# A helical minibinder against a bacterial nucleotidyltransferase domain

A tryptophan, set in a loop beside a proline and a pair of leucines, marked the binding site on the target, a bacterial polymerase beta nucleotidyltransferase domain-containing protein. The structures and binding effects described here all came from computation, and none was measured.

Target sequence: MTSTIPTQAPQRFGLPEAAIGAIQLVMAAHPEVERAILYGSRAIGRQRPASDIDLTLIGAAITPGTMARIEAELDDLLLPWMIDLSRLADLSHPPLREHIERVGVVLYGREPSPAGTP

Starting binder, 93 residues: DNEEFRKVFEEIKKILERYGKELEELLKENDGNKEVKKLLKRVKRLMRIIDAAEKIMAKSSDEASEEWFKLVIEVLRENLQEFMKDIKKAKKQ

In silico complex, binder last:
């Protein structure tokens, strides 16, 4: 699955589905990650083919060690794009946080259990 | 055809190797130049991306693989254009 070459299908965010899936599998391997939010040019449809992949992670249990492992695993995918990875809680610049809130798209979300069901 | 993609990857690798040598020479003249160090890291990463694509190419020749190789080449070409501009700036400043 992680090495699947994309078939020619409509691309989301200018990325092949296989590339999106590979990133999602990295996130899924780390229980601390609750969500990964795509933002920037690819989120608003203004990307170029070589545009970076701007990702920010949400999860109260994410540590610097978690971030380092995820960065290494993303780098090991050897995708042709640079992945700009951050933790949302670490971003303090208000215009950037407003941008993410306005245009951010959930690229990965851990499946929540049904909320308080009987 | 994988043969044509292989030739393009080899051409790009030769360009990257030449730039890598130029950047290493610049570091010998000024080993604290952070911009040159960043550029050298980009060259090395681009070389690894090509190596990974070549490994996939050795294992696969279907149509989906060809579309991937075309995309990788397009991204590499854009990176090379930006890279050449960045090297010029690093040499002058």
């Amino acid at each position: 699955m992680t090495s699947t070459i994309p078939t020619q299908a409509p691309q989301r965010f200018g990325l092949p589905e296989a590339a999106i899936g590979a990133i999602q599998l990295v996130m899924a391997a780390h229980p601390e990650v609750e969500r990964a939010i795509l933002y920037g040019s690819r989120a608003i449809g203004r990307q170029r083919p070589a545009s970076d992949i701007d990702l920010t992670l949400i999860g109260a249990a994410i540590t610097p060690g978690t971030m380092a492992r995820i960065e290494a695993e993303l780098d090991d995918l050897l995708l042709p794009w640079m992945i700009d990875l951050s933790r949302l809680a670490d971003l303090s610049h208000p215009p950037l946080r407003e941008h993410i809130e306005r245009v951010g798209v959930v690229l990965y979300g851990r499946e929540p259990s049904p909320a308080g069901t009987p | 055809d994988n043969e044509e993609f292989r030739k393009v990857f080899e051409e790009i690798k030769k360009i990257l190797e030449r730039y890598g040598k130029e950047l290493e020479e610049l570091l010998k003249e000024n080993d604290g130049n952070k911009e040159v160090k960043k550029l050298l890291k980009r060259v090395k990463r681009l070389m690894r991306i090509i190596d990974a694509a070549e490994k996939i190419m050795a294992k696969s020749s279907d149509e989906a693989s060809e579309e991937w190789f075309k995309l990788v080449i397009e991204v590499l070409r854009e990176n090379l254009q930006e890279f050449m501009k960045d090297i010029k700036k690093a040499k002058k400043q």

In the starting model, binder helices 2 and 3 enclosed the target's Leu78–Trp81 loop. Helix 2 also reached target Asp75, and helix 3 lay along the target's Arg48–Ala50 loop and N-terminal segment. All substitutions were made in the binder, and each mutant was compared with the template, meaning the best design up to that point.

## The hydrophobic face and its surroundings

The first mutant, Met84→Ala, shortened a helix 3 residue that had no stable contact with the target. Introducing it improved predicted binding, and the mutant became the template. Ala84 also stayed clear of the target, but binder Glu82 formed a salt bridge with target Arg48. Any benefit was presumably indirect, perhaps through helix packing or alanine's preference for helices.

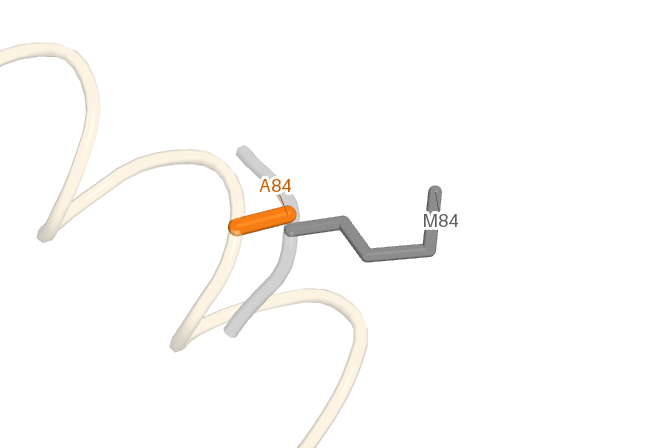
Met84→Ala, with no target residue near enough to draw; close-ups show the old side chain in gray, the new one in orange and target residues in blue. The close-ups each come from a single predicted structure, whose polar contacts are dashed; a bond that most other predictions lack is treated as absent in the text.

Ile49→Trp and Trp68→Ser were applied together. Ile49, in helix 2, had rested on target Leu78, Leu79 and Pro80, and Trp68, in helix 3, on target Pro80 and Trp81. The pair was predicted to be highly detrimental to binding and was discarded. The complex could no longer be modelled with confidence. A bulky ring at 49 may have crowded the loop while serine at 68 removed a broad nonpolar surface, but the two effects were not separated.

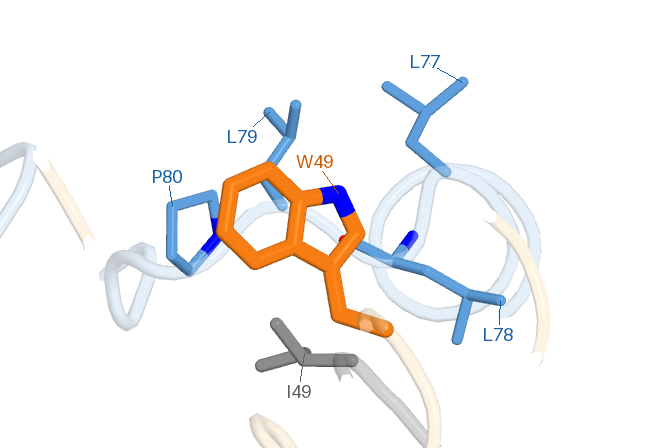
Ile49→Trp beside target Leu77, Leu78, Leu79 and Pro80.

Ile49→Val trimmed the same side chain on the Leu78–Pro80 stretch and was paired with Lys70→Glu, at a helix 3 position without steady target contact. Predicted binding was better than that of the template, and both substitutions were kept. Val49 packed against target Pro80 alone, Glu70 made no lasting contact, and the bridge from binder Glu82 to target Arg48 disappeared. A smaller branched side chain may have fitted the loop more easily, or the charge reversal may have helped; the contacts did not account for the gain.

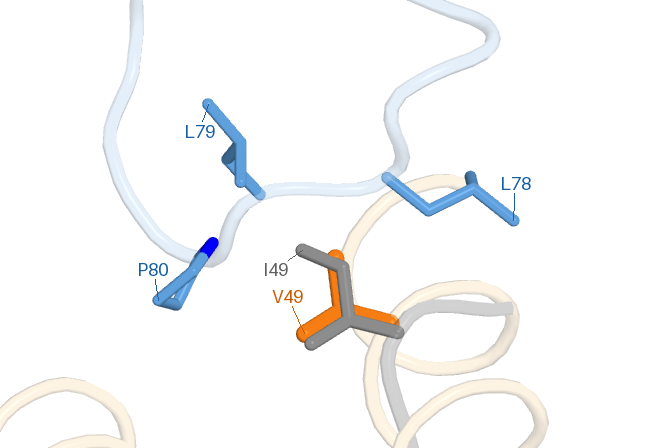
Ile49→Val beside target Leu78, Leu79 and Pro80.

## The target's acidic edge and Arg48 loop

Asp1→Ser altered the binder's N-terminus, which had no steady target contact. With it, Arg45→His replaced a helix 2 residue that formed a salt bridge with target Asp75 and a hydrogen bond to the backbone of target Leu79. Against the template, predicted binding was far stronger, and both were carried forward. His45 kept the backbone bond and packed on target Asp75 and Met82, while Ser1 remained free. Binder Lys41 now paired with target Glu71 and binder Arg42 with target Asp52, although binder Arg48 lost its bridge to target Asp75. The compact ring plausibly let this end of helix 2 settle against the acidic residues, though Arg45→His was not tested alone.

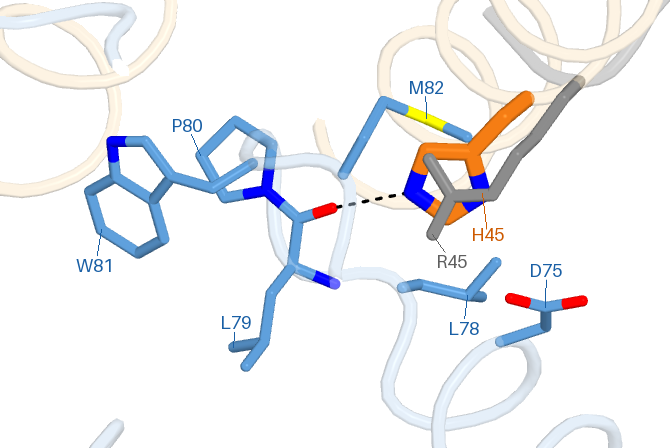
Arg45→His beside target Asp75 and the Leu78–Met82 loop.

Glu78→Asp shortened a helix 3 residue that packed on target Arg48 and Ala50, formed a salt bridge with the arginine and hydrogen-bonded to the alanine's backbone. Its introduction brought no real shift in predicted binding, so the template stood. Asp78 preserved both polar interactions and packed on target Pro49 and Ala50, and binder Glu67 touched target Thr7. A carboxylate of either length apparently served this loop.

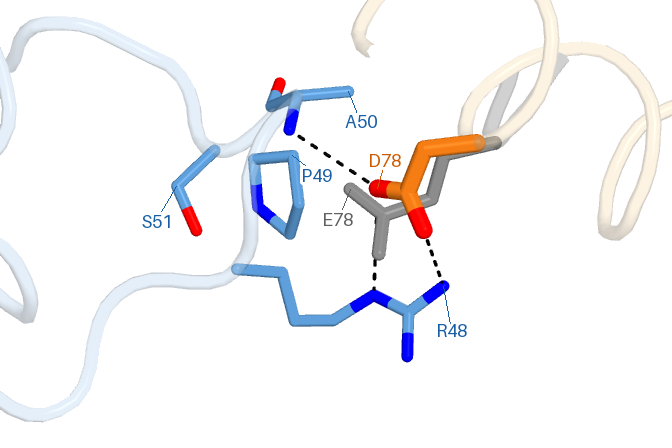
Glu78→Asp beside target Arg48, Pro49, Ala50 and Ser51.

Leu27→Ala changed a helix 1 residue with no stable target contact. It was predicted to be neutral for binding and was not adopted. Ala27 likewise stayed off the target, consistent with helix 1 acting as scaffold.

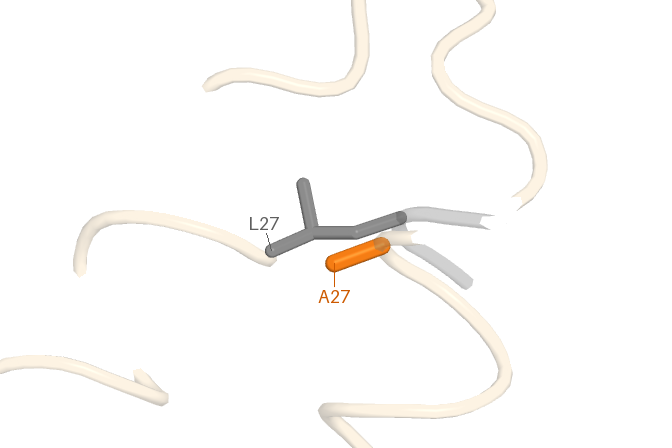
Leu27→Ala, with no target residue near enough to draw.

Glu78→Asp, at the contact with target Arg48 and Ala50, was next combined with Asn79→Lys, whose original side chain only grazed target Ala50. Modelled binding was worse than that of the template, and the pair was dropped. Asp78 retained its salt bridge but lost the backbone hydrogen bond. Lys79 bonded to the Ala50 backbone and paired with target Asp52, and binder Leu46 packed on target Pro80. Because Asp78 alone had been neutral, the lysine was the likely cause, at least in this combination. It may have disturbed its neighbor's hydrogen bond or competed with binder Arg42 for target Asp52.

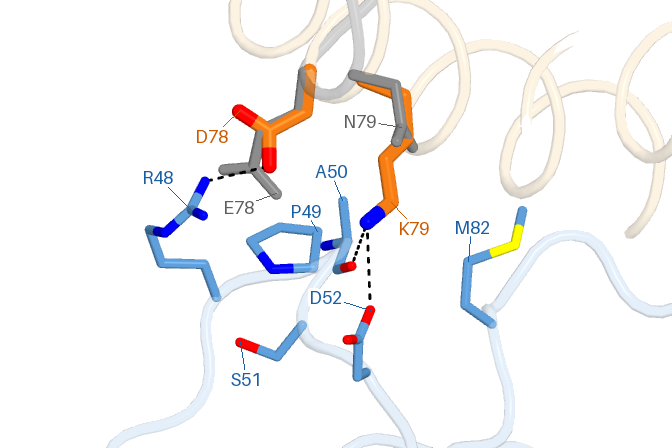
Glu78→Asp and Asn79→Lys beside the target's Arg48–Asp52 loop and Met82.

## Helix 3 and the outer rim

Glu17→Leu, at a helix 1 position off the interface, accompanied Glu82→Ile, where the glutamate now only brushed target Arg48. Mutant and template were about equivalent in predicted binding, and the template was retained. Leu17 made no steady contact, Ile82 grazed target Ala50, and binder Leu46 packed on target Pro80. Both new side chains probably lay too far out to bury useful surface.

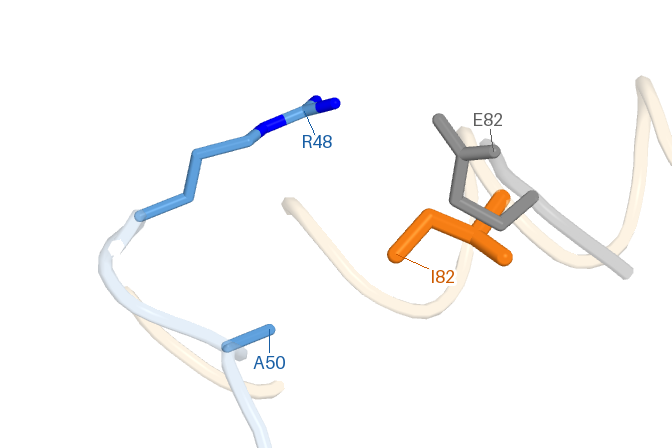
Glu82→Ile beside target Arg48 and Ala50.

Val72→Ile enlarged a helix 3 residue resting on target Pro80, again alongside Glu82→Ile at the fringe of target Arg48. Introducing them left predicted binding essentially unchanged, and neither was kept. Ile72 still packed on the proline, and Ile82 had no stable contact. The extra carbon at 72 seemed to fit without finding a new partner.

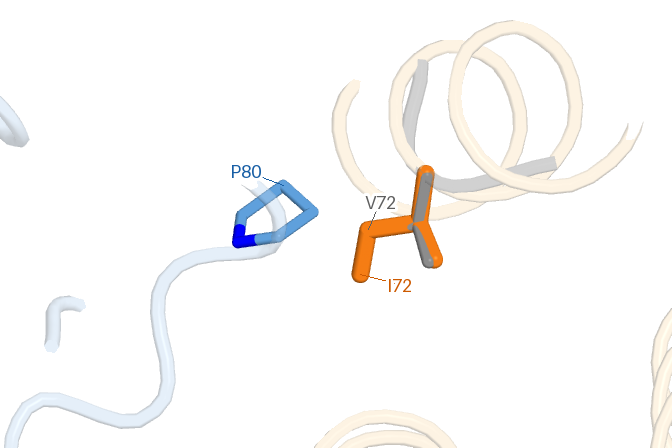
Val72→Ile beside target Pro80.

Ser60→Asp, at a binder loop position without steady target contact, was tested with Glu78→Asp, opposite target Arg48 and Ala50. The combination was predicted to be neutral and was set aside. Asp60 stayed off the target, while Asp78 kept the salt bridge and backbone hydrogen bond and packed on target Pro49 and Ala50. This again suggested that the two acids were interchangeable at 78.

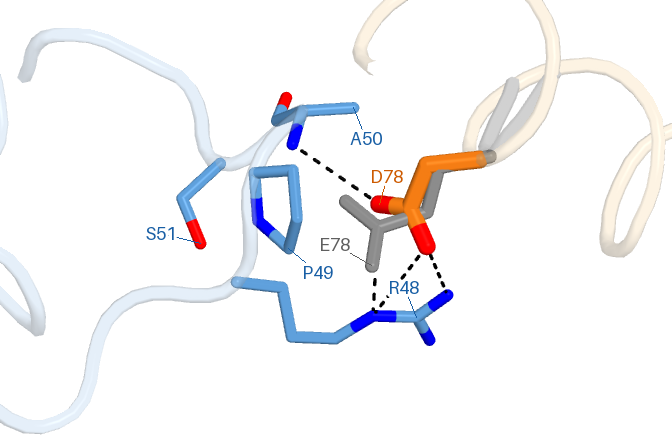
Glu78→Asp beside the target loop from Arg48 to Ser51.

Glu82→Ala removed the carboxylate that skimmed target Arg48. Expected binding was on par with that of the template, which remained in place. Ala82 made no lasting contact, implying that the glutamate had contributed little in this template.

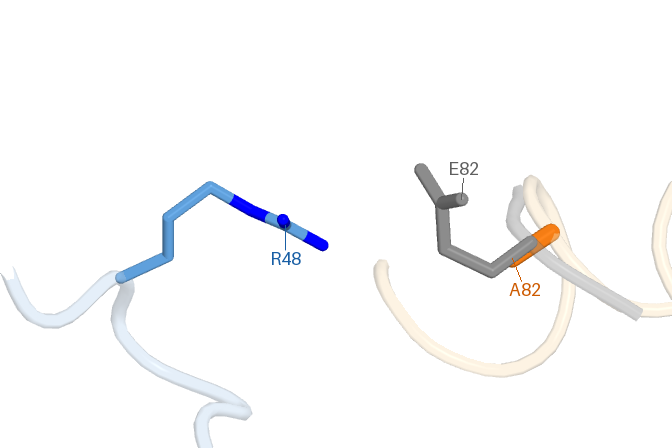
Glu82→Ala beside target Arg48.

## The contact faces of helices 2 and 3

Lys41→Arg and Leu46→Glu both lay in helix 2, where Lys41 formed a salt bridge with target Glu71 and Leu46 lightly touched target Pro80. Relative to the template, predicted binding was weaker, and the mutant was rejected. Arg41 kept the positive charge but held no stable contact, and Glu46 still only grazed the proline. Binder His45 gained a hydrogen bond, and binder Arg48 a salt bridge, to target Asp75. These apparently did not offset losing the Glu71 bridge or placing an acid near the nonpolar loop, either of which could have been responsible.

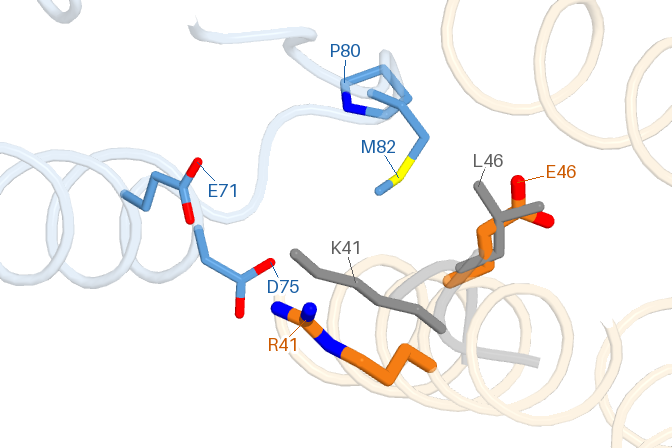
Lys41→Arg and Leu46→Glu beside target Glu71, Asp75, Pro80 and Met82.

Glu74→Ile replaced a helix 3 residue packed on target Pro49, and Glu82→Tyr replaced the marginal contact with target Arg48. Introducing both gave no appreciable shift in predicted binding, so neither was retained. Ile74 packed on the same proline, and Tyr82 merely brushed the arginine. The proline probably needed only a few carbons to rest against, which either side chain supplied.

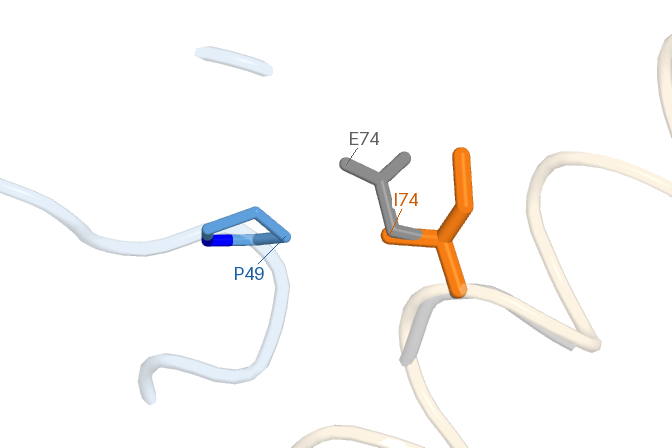
Glu74→Ile beside target Pro49.

Val75→Ile enlarged a central helix 3 residue that touched target Ala50, Pro80 and Trp81, and came with Glu82→Thr at the edge of target Arg48. The pair was predicted to be neutral for binding and was not carried forward. Ile75 met the same partners, and Thr82 had no steady contact. Valine apparently already covered the useful surface in this hollow.

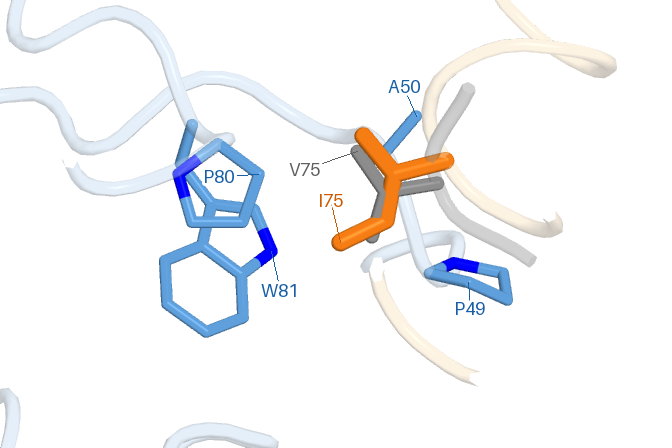
Val75→Ile beside target Pro49, Ala50, Pro80 and Trp81.

Glu67→Arg reversed the charge of a helix 3 residue hydrogen-bonded to the backbone of target Gln8. Computed binding was comparable to that of the template, which was kept. Arg67 made no stable contact, suggesting that this bond to a possibly mobile N-terminal segment was worth little.

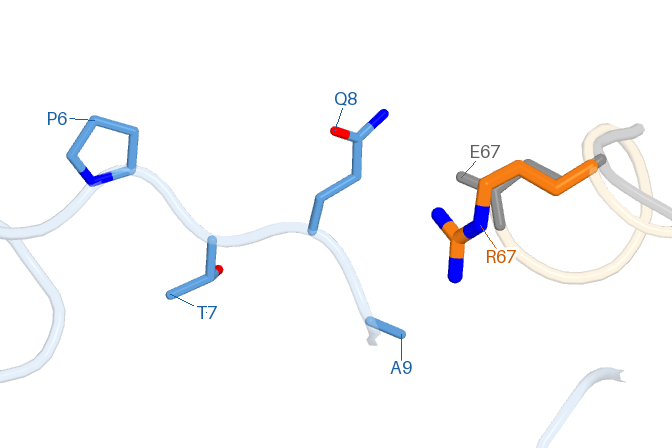
Glu67→Arg beside target Pro6, Thr7, Gln8 and Ala9.

His45→Tyr and Ala52→Leu enlarged two helix 2 residues. His45 had packed on target Asp75 and Met82 and bonded to the Leu79 backbone, and Ala52 had rested on target Leu78. Compared with the template, the mutant was predicted to bind more weakly, and it was discarded. Tyr45 kept the histidine's contacts and added packing on target Leu78 and Leu79, while Leu52 stayed on Leu78. However, binder Lys41 lost its bridge to target Glu71. The extra bulk at one or both positions may have displaced helix 2.

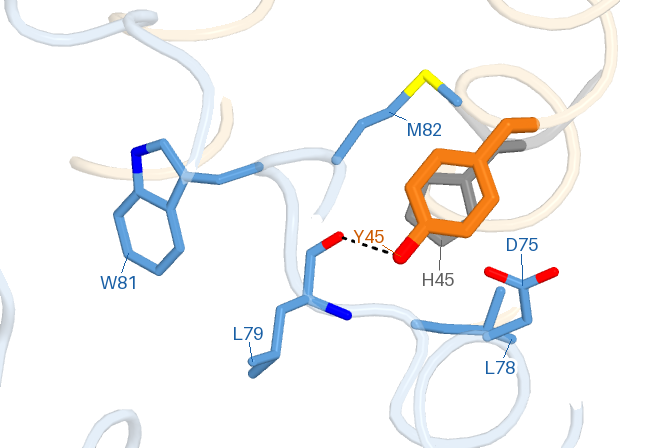
His45→Tyr beside target Asp75, Leu78, Leu79, Trp81 and Met82.

Glu82→Gln exchanged the acid that grazed target Arg48 for its amide. Introducing it made little difference to predicted binding, and the template was unchanged. Gln82 had no lasting contact, and binder Val72 no longer packed on target Pro80. As with the other replacements at 82, the charge appeared dispensable.

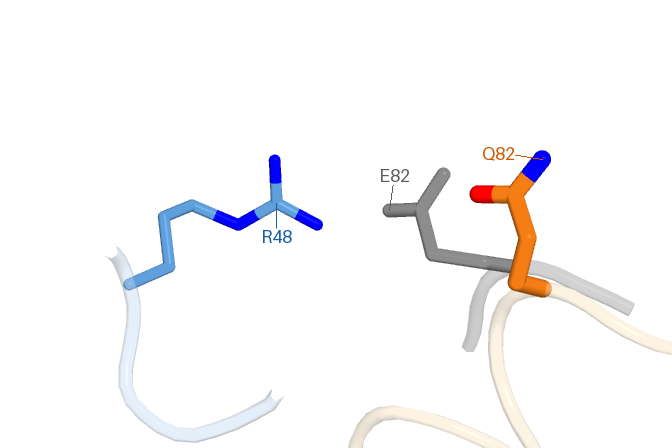
Glu82→Gln beside target Arg48.

## The assembled interface

The best design overall was the fourth mutant, which carried Asp1→Ser, Arg45→His, Ile49→Val, Lys70→Glu and Met84→Ala. It was predicted to bind far better than the starting binder, and its interface was modelled with confidence.

Final binder: SNEEFRKVFEEIKKILERYGKELEELLKENDGNKEVKKLLKRVKHLMRVIDAAEKIMAKSSDEASEEWFELVIEVLRENLQEFAKDIKKAKKQ

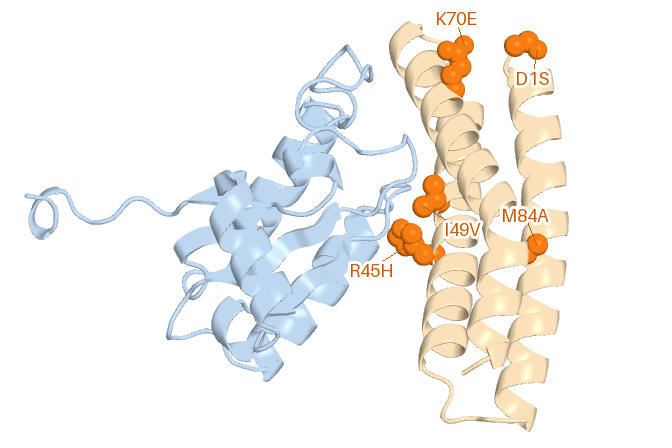
The final complex, with the target in pale blue, the binder in pale orange and side chains that differ from the start as orange spheres.

The predictions favored a close nonpolar fit around target Leu78, Pro80 and Trp81. Binder Val49 and Ala52 covered the leucine, with Val49 also meeting the proline. From helix 3, Trp68 and Val75 touched both Pro80 and Trp81, Val72 rested on Pro80, and Leu71 joined Trp81 to target Pro10 and Pro16. Small aliphatic side chains suited 49 and 52, and either valine or isoleucine served at 72 and 75.

Around this core, the models favored a compact hydrogen-bonding ring at binder position 45, where histidine met the target's Leu79 backbone. Basic residues on helix 2 matched the target's acids: Lys41 with Glu71, Arg42 with Asp52 and, in the final model, Arg48 with Asp76. Binder position 78 suited either acid, ideally reaching both target Arg48 and the Ala50 backbone. Binder positions 67, 74 and 82 tolerated changes in chemistry.

The predictions disfavored tryptophan at 49 with serine at 68, lysine at 79 beside aspartate at 78, arginine at 41 with glutamate at 46, and joint enlargement of 45 and 52. The last three all gained contacts yet fell in predicted binding, which suggested that preserving the Glu71 salt bridge and the Ala50 backbone bond mattered more than adding new interactions.